Client: Which surface of the target does this 64-residue minibinder cover? The target is an SseB protein N-terminal domain-containing protein from Methanobrevibacter.

Target: MKIEEVKHPELKNNINMIYMHGENQNNEAIEKTENEIKEYIKDKEFIISIEDSKPVKIPYANDGEYLVPIFTDAQEYEIGMQYFSFNVMDENKEYIIEKLDYFKKLKEDPNFLGYIVNIARVSYIINISLL

Starting design: QRKLTKEEGKIEIQAKIFNNQLIQLYGMKQLPRIDKAVDEVREILKSGKGLTFEDAIEIFKSFN

Predicted starting complex, target first:
């Protein structure tokens, strides 16, 4: 699968709905939309940042805890890599295109908090409870 | 100097994530209050101390 073939407009819309429901303080709608996201991500391929065949780890929360960046499409990946190159990480531009289950062993690591979608823009966290 | 050090970059990524988590929870109309909270979050992160999202919520609640 080529990077240009990775597209997730439904997921991007659901993430936007999460933010809209938050604006309205509608926790029931947030939970419903997150359940839709949980089902959607089970069998879909994402652009996943890697370094030396291992997932890139973004520190977050407590010391040692981390998120793994994933991207819905090539545009978000390019924006993410520009963000990392200028501001934060290093020159690494490695990725794979895989289902999230490819890294299911991450769930055995108590420091793994989940995935972060489109980190340069919406930065939506798929908490491990949705995996 | 435009490029952040690795340490400064880690702080900015974390601050961005907390910022977006607060927006998700409280909405865009709370942006001025969220900005203040995230400024404090940056200071705490600069000290080397870890910070949970529950901590960020308490910081947010401390502003008006």
């Amino acid at each position: 699968m080529k990077i240009e073939e990775v597209k997730h407009p439904e997921l991007k819309n659901n993430i936007n709905m999460i933010y809209m429901h938050g604006e309205n303080q509608n926790n029931e709608a947030i939970e419903k939309t997150e359940n839709e996201i949980k089902e959607y991500i089970k069998d879909k391929e994402f652009i996943i940042s890697i370094e030396d065949s291992k997932p890139v780890k973004i520190p977050y929360a407590n010391d040692g805890e981390y998120l793994v960046p994933i991207f819905t499409d090539a545009q978000e990946y390019e924006i993410g890599m520009q963000y990392f190159s200028f501001n934060v990480m290093d020159e690494n531009k490695e990725y794979i295109i895989e289902k999230l289950d490819y890294f299911k062993k991450l769930k055995e690591d108590p420091n793994f908090l989940g995935y972060i979608v489109n980190i340069a823009r919406v930065s939506y966290i798929i908490n491990i409870s949705l995996l | 100097q435009r490029k952040l050090t690795k340490e400064e970059g880690k702080i900015e990524i974390q601050a961005k994530i907390f910022n977006n988590q607060l927006i998700q929870l409280y909405g865009m109309k709370q942006l001025p209050r969220i900005d203040k909270a995230v400024d404090e979050v940056r200071e705490i992160l600069k000290s080397g101390k870890g910070l949970t999202f529950e901590d960020a919520i308490e910081i947010f609640k401390s502003f008006n």

Consultant: The binder's first helix lies across a largely hydrophobic surface, running from target Y83 and M89, past Y60, I116 and S123, to Y19. Binder loops reach target E23 and A61. All structures and binding outcomes here are computed predictions, with nothing measured at the bench.

Client: What happens with G9->N/L25->H/K29->N?

Consultant: Binder G9 grazes target N87 and V88, the L25 backbone hydrogen-bonds to target Q25, and K29 rests against target E23. The mutant gives a predicted loss. It has no reliable placement on the target, so the cause stays open.

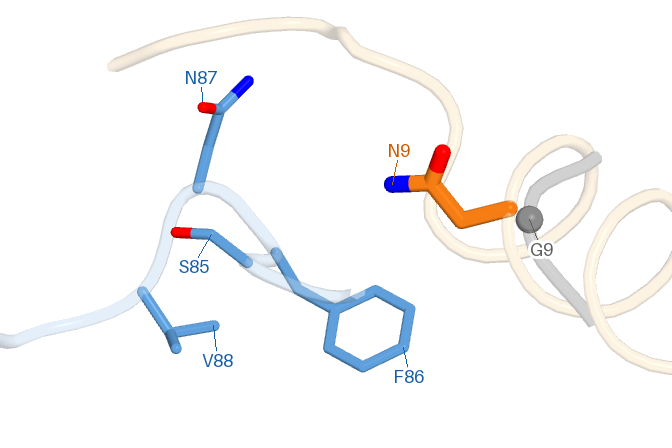
G9->N near target N87 and V88, with the old residue gray, the new one orange and target residues blue. Here and below, any dashes link polar atoms that lie close in one sampled model; some don't hold up in repeat predictions, and the text doesn't count them.

Client: And Q14->F/F18->I/L51->A?

Consultant: Binder Q14 and F18 lie against target P59 and Y60, while L51 shares a backbone hydrogen bond with target A61. The modelled interface deteriorates sharply, leaving no dependable pose. All three changes face one target loop, and losing the aromatic contact with Y60 may contribute.

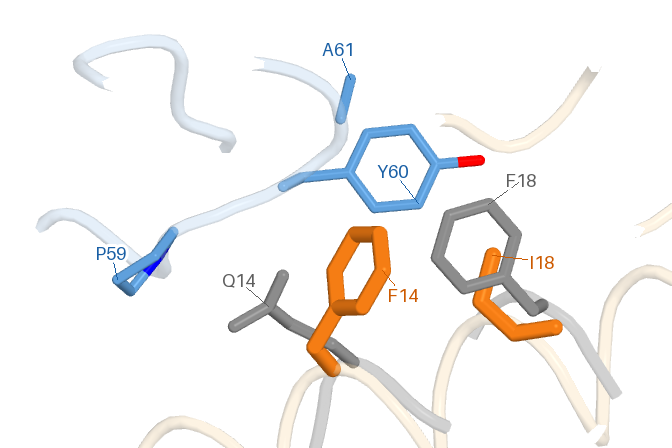
Q14->F/F18->I beside target P59, Y60 and A61.

Client: How does K6->Y/K10->Y/Y26->L fare?

Consultant: Binder K6 brushes target V88 and D90, K10 has no lasting partner, and Y26 skims target G22 and Q25. The predicted loss is large, and the placement uncertain. Removing positive charge near the acidic target D90 is one possible cost.

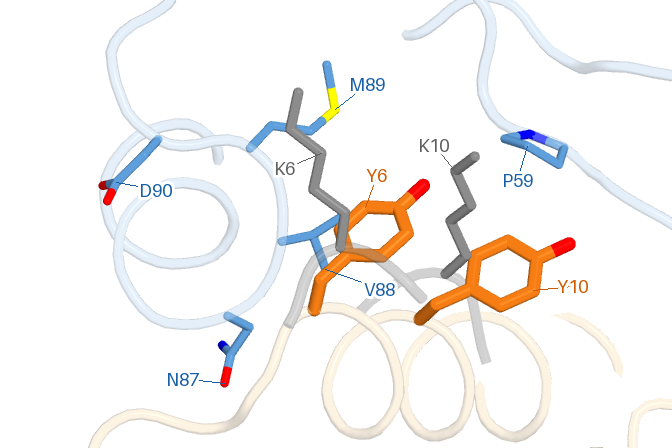
K6->Y/K10->Y with target P59, V88 and D90.

Client: What about I13->M/L25->F?

Consultant: Binder I13 nestles among target Y83, F84, V88 and M89, and L25 makes its backbone bond to target Q25. Here the modelled interface deteriorates. No clear pose emerges, though flexible methionine may suit that hydrophobic patch less than a branched side chain.

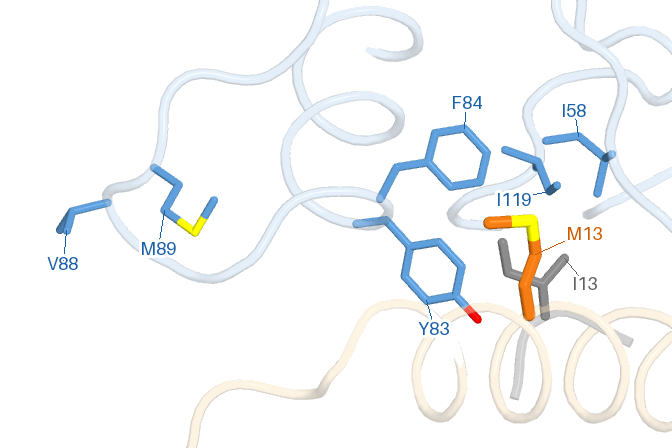
I13->M among target Y83, F84, V88 and M89.

Client: What comes of L25->K/L51->V?

Consultant: Both leucines bond through their backbones, to target Q25 and A61 respectively. This is a predicted gain, and the mutant becomes the working design. Both bonds persist, and binder Q21 adds a hydrogen bond to target Y60, although contacts with target L67 and Y124 lapse. Lysine may suit an exposed position better than leucine, but neither change is tested alone.

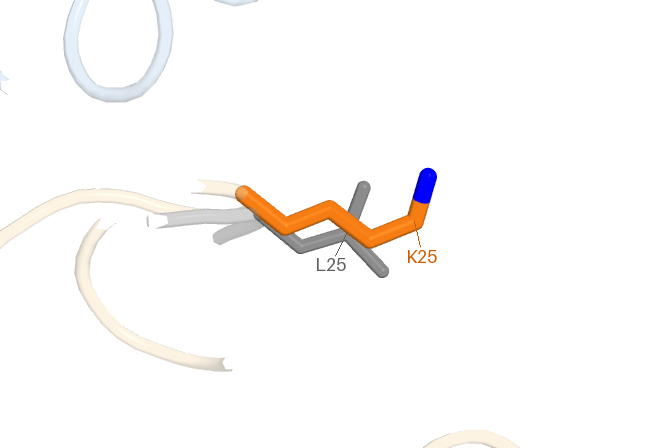
L25->K, with no target residue near enough to be drawn.

Client: And I13->V/I17->L?

Consultant: In the working design, I13 touches target Y83, F84 and M89, and I17 touches target Y60, I116 and I125. A predicted loss follows. Of those partners, V13 keeps only Y83 and L17 gives up I125, while binder N20 stops packing against target S123. Thinner packing across the hydrophobic centre is the likely cause.

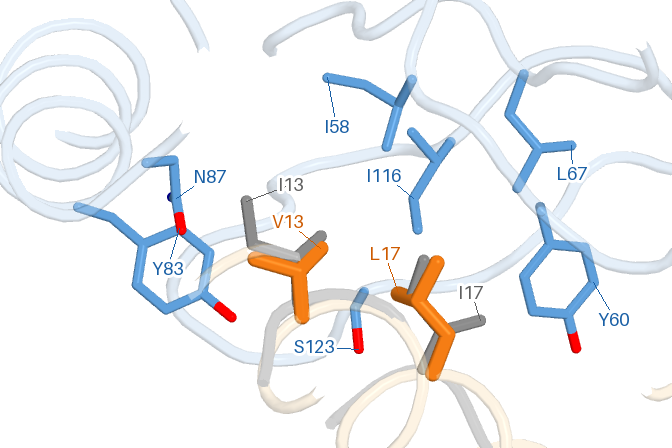
I13->V/I17->L with target Y60, Y83, I116 and S123.

Client: What does Q24->Y/T52->Q do?

Consultant: Binder Q24 lies against target I18 and Y19, hydrogen-bonding to the latter, and loop residue T52 grazes target A61 and N62. The modelled interface deteriorates badly, with no trustworthy pose. A bulky ring may be unable to reproduce the fit of glutamine's slim amide.

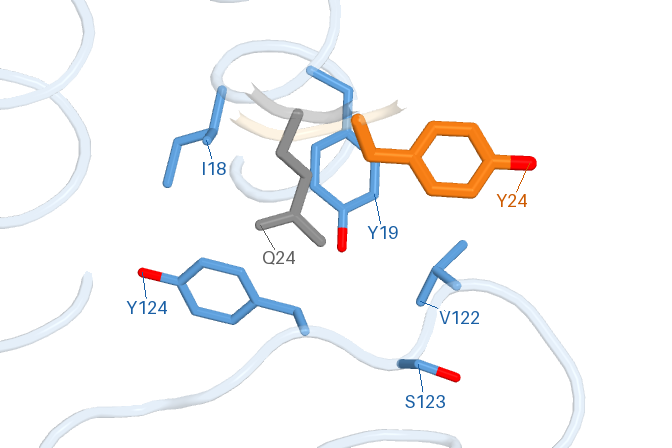
Q24->Y beside target I18, Y19 and S123.

Client: How about G9->A/V51->I?

Consultant: Binder G9 only just reaches target N87, and V51 pairs its backbone with target A61. The result is a large predicted loss. A9 packs against target N87 and V88 and the backbone bond survives, but binder K6 loses a salt bridge to target D90. That may matter, though it hardly explains so large a drop.

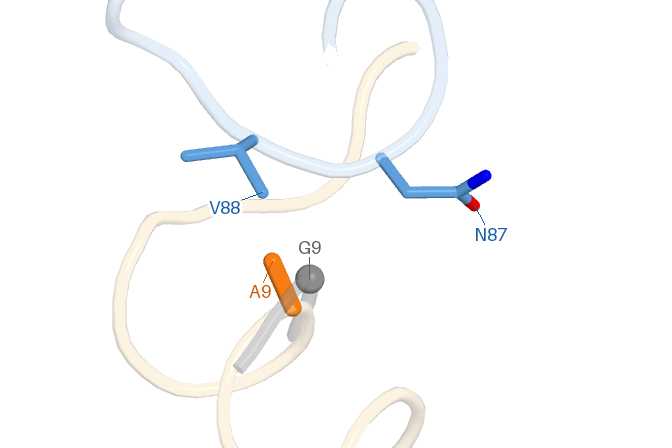
G9->A next to target N87 and V88.

Client: And two valines, L4->V/I17->V?

Consultant: Binder L4 leans on target N87, and I17 on target Y60, I116 and I125. The modelled interface deteriorates. V4 merely brushes target F86 and V88, while V17 keeps the same partners. Shorter side chains may fill either site less completely.

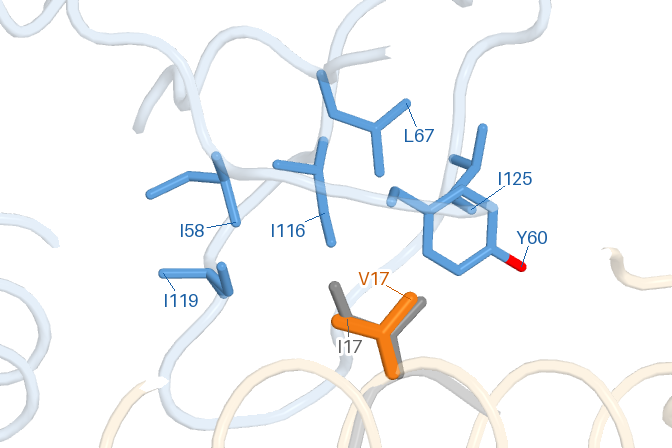
I17->V facing target Y60, I116 and I125.

Client: What follows from E12->L/I13->L/M28->I?

Consultant: Binder E12 skims target Y83 and N87, I13 occupies the patch around target Y83, and the M28 backbone bonds to target E23. This mutant shows a heavy predicted loss. It cannot be placed with confidence, so contacts offer no explanation.

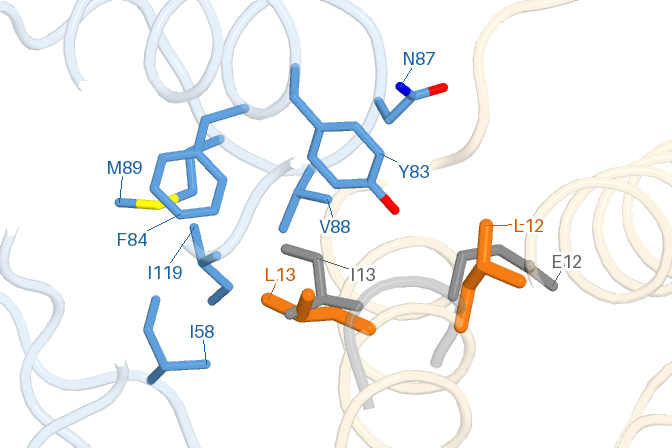
E12->L/I13->L near target Y83, F84, N87 and M89.

Client: What about R2->L/K3->R/I13->V?

Consultant: Binder R2 has no regular partner, K3 touches target V88 and forms a salt bridge with target E91, and I13 meets target Y83, F84 and M89. The modelled interface improves, and all three changes enter the working design. L2 and R3 graze target F86, V13 packs only against target Y83, and binder K29 gains a backbone bond to target E23, while the K6 salt bridge goes. These contacts do not readily explain the gain. Valine is evidently tolerated here, which casts suspicion on I17->L in the earlier pairing.

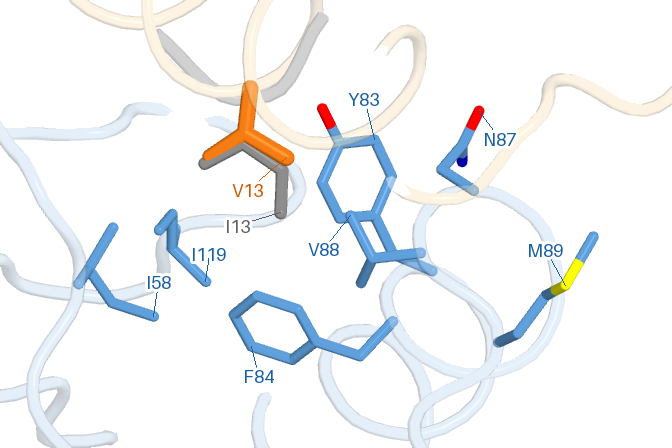
I13->V among target Y83, F84 and M89.

Client: How does I23->L/F53->Y compare?

Consultant: Binder I23 rests on target Y19, and F53, in the third helix, lightly touches target Y60. The prediction is essentially unchanged, so the working design stays. Both contacts remain, although binder Y26 loses a backbone bond to target Q25. These conservative changes probably preserve what each site needs.

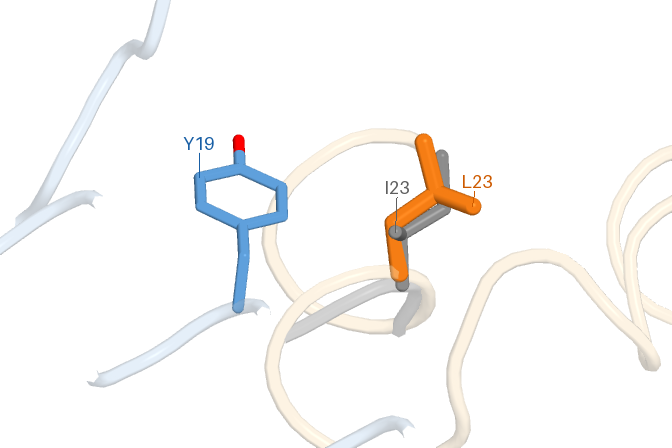
I23->L against target Y19.

Client: And Q1->I/F53->L?

Consultant: Binder Q1 brushes target F86 and N87, and F53 sits at the edge of target Y60. The modelled interface deteriorates steeply. I1 has no steady partner, and L53 still grazes Y60. Elsewhere, binder Q21 and Q24 lose hydrogen bonds to target Y60 and Y19, and I17 leaves target I125. The ring at binder position 53 may help hold the first helix in place.

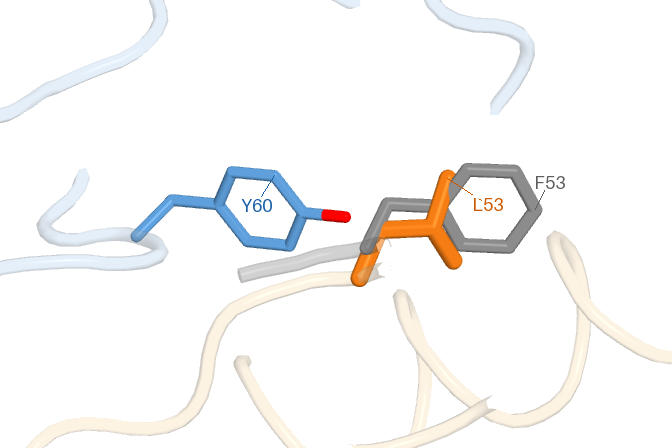
F53->L beside target Y60.

Client: What happens with L4->Y/I17->L/Y26->S?

Consultant: Binder L4 now skims target N87 and M89, I17 sits on target Y60, I116 and I125, and the Y26 backbone bonds to target Q25. A large predicted loss results, without a reliable pose. Leucine at binder position 17 again accompanies a setback, though the other changes could share the blame.

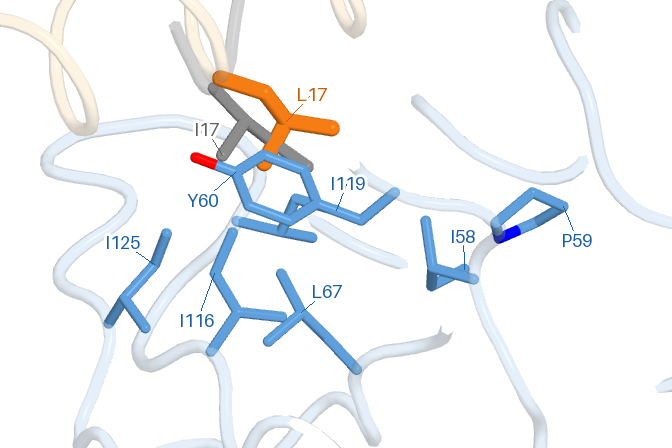
I17->L facing target Y60, I116 and I125.

Client: How about R3->K/N20->D?

Consultant: Binder R3 grazes target F86 and M89. N20 hydrogen-bonds to target S123 and to the backbone of target R121 and V122. The pair brings a predicted gain and is carried forward. K3 has no stable contact, and D20 keeps only S123 as a partner. Binder V13 adds target N87 and M89 and I17 trades target I125 for I119, while binder K16 and Y26 shed contacts. Aspartate may suit the positive charge of nearby target R121, although no salt bridge is modelled and its effect is not isolated.

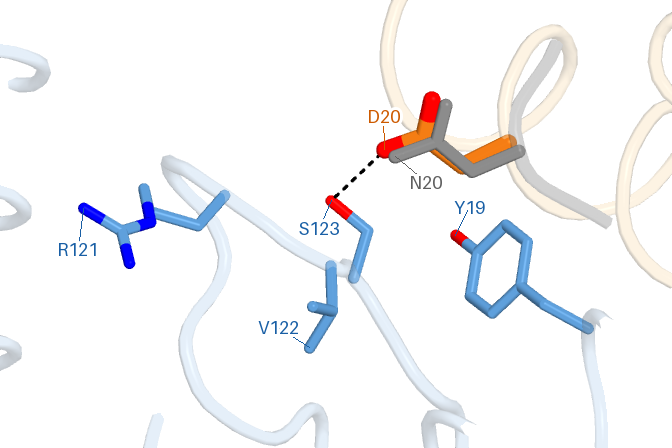
N20->D with target R121, V122 and S123.

Client: What does G27->R/F53->L give?

Consultant: Binder G27, in the loop after the first helix, lightly touches target G22 and E23, as F53 does target Y60. The modelled interface deteriorates greatly. R27 presses against target G22 and E23, and the backbone bonds from binder K25, M28 and K29 to target Q25 and E23 vanish, despite new bonds from binder K16 and Q21. Arginine may displace the loop, but F53->L is already suspect.

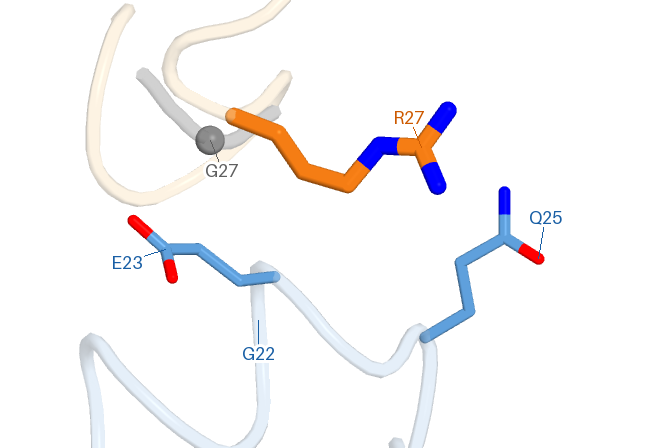
G27->R near target G22, E23 and Q25.

Client: And G9->A/F63->K?

Consultant: Binder G9 skims target N87, while F63 makes no consistent target contact. The predicted loss is large. A9 meets target V88, binder Q14 reaches target Y60, and V13 loses target N87. K63 also lacks a partner, so any harm it does may come through the binder's own fold.

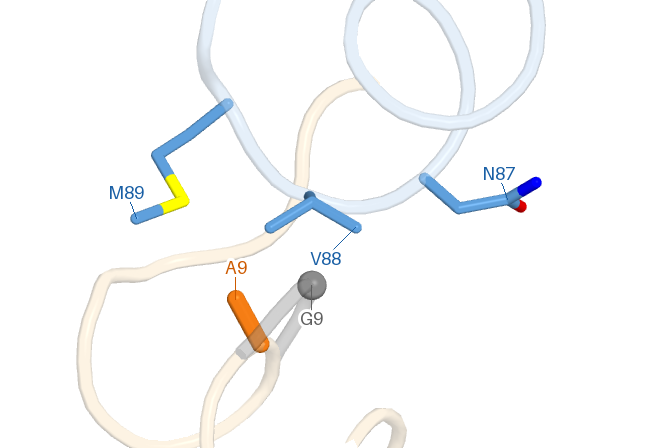
G9->A beside target N87, V88 and M89.

Client: How does F18->R/G50->S fare?

Consultant: Binder F18 lies on target Y60, and loop residue G50 grazes target A61 and N62. This brings a large predicted loss with no dependable pose. Arginine may be a poor substitute for the ring, or serine may strain the loop.

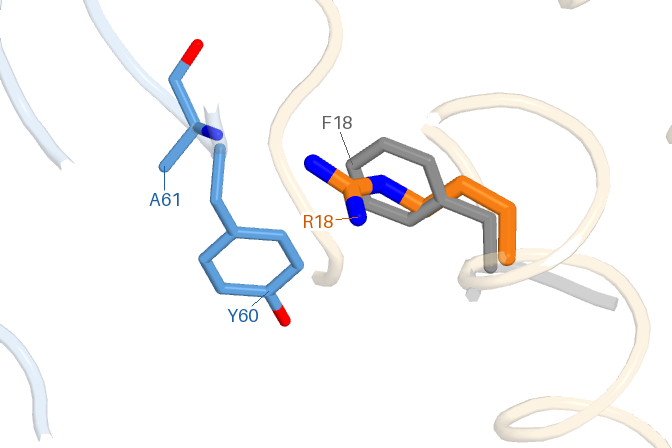
F18->R beside target Y60 and A61.

Client: What about G9->A/K10->I/M28->K?

Consultant: Binder G9 and K10 both brush target N87, K10 also reaches target M89, and the M28 backbone bonds to target E23. The modelled interface holds about level, and the working design stays. A9 packs against target N87 and V88, I10 meets target P59, and K28 keeps the backbone bond. Gains and losses elsewhere may cancel. Alanine at binder position 9 can therefore be accommodated, at least in this company.

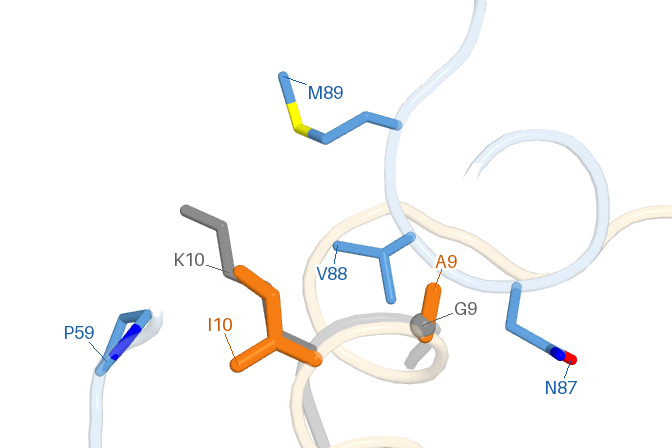
G9->A/K10->I with target P59, N87 and V88.

Client: Which design comes out best overall?

Consultant: The one carrying R2->L/I13->V/N20->D/L25->K/L51->V, a large predicted gain over the start, with a confidently modelled interface: QLKLTKEEGKIEVQAKIFNDQLIQKYGMKQLPRIDKAVDEVREILKSGKGVTFEDAIEIFKSFN

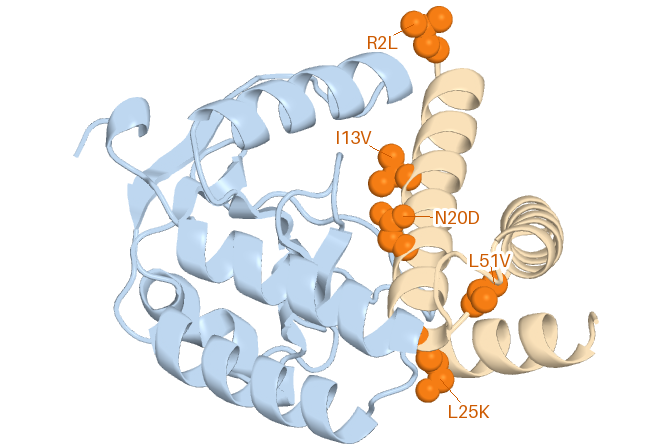
The whole final complex, with the target pale blue, the binder pale orange and side chains that differ from the start as orange spheres.

Client: So what does this target want from a binder?

Consultant: The predictions favor a helix with compact, branched hydrophobic residues at its centre: V13 against target Y83 and M89, and I17 against target Y60, I116 and I119. Beside them, they favor aromatic F18 on target Y60 and isoleucine or leucine at binder position 23 on target Y19. The polar anchors are D20, bonded to target S123, and Q24, bonded to target Y19 and the backbone of V122 and S123. Binder positions 25, 28, 29 and 51 hold target Q25, E23 and A61 through their backbones, so local shape probably matters most there.

Since changes come in groups, the cautions are inferences. The predictions favor keeping isoleucine at binder position 17, retaining the rings at 18, 53 and 63, and avoiding extra bulk at 24 and 27.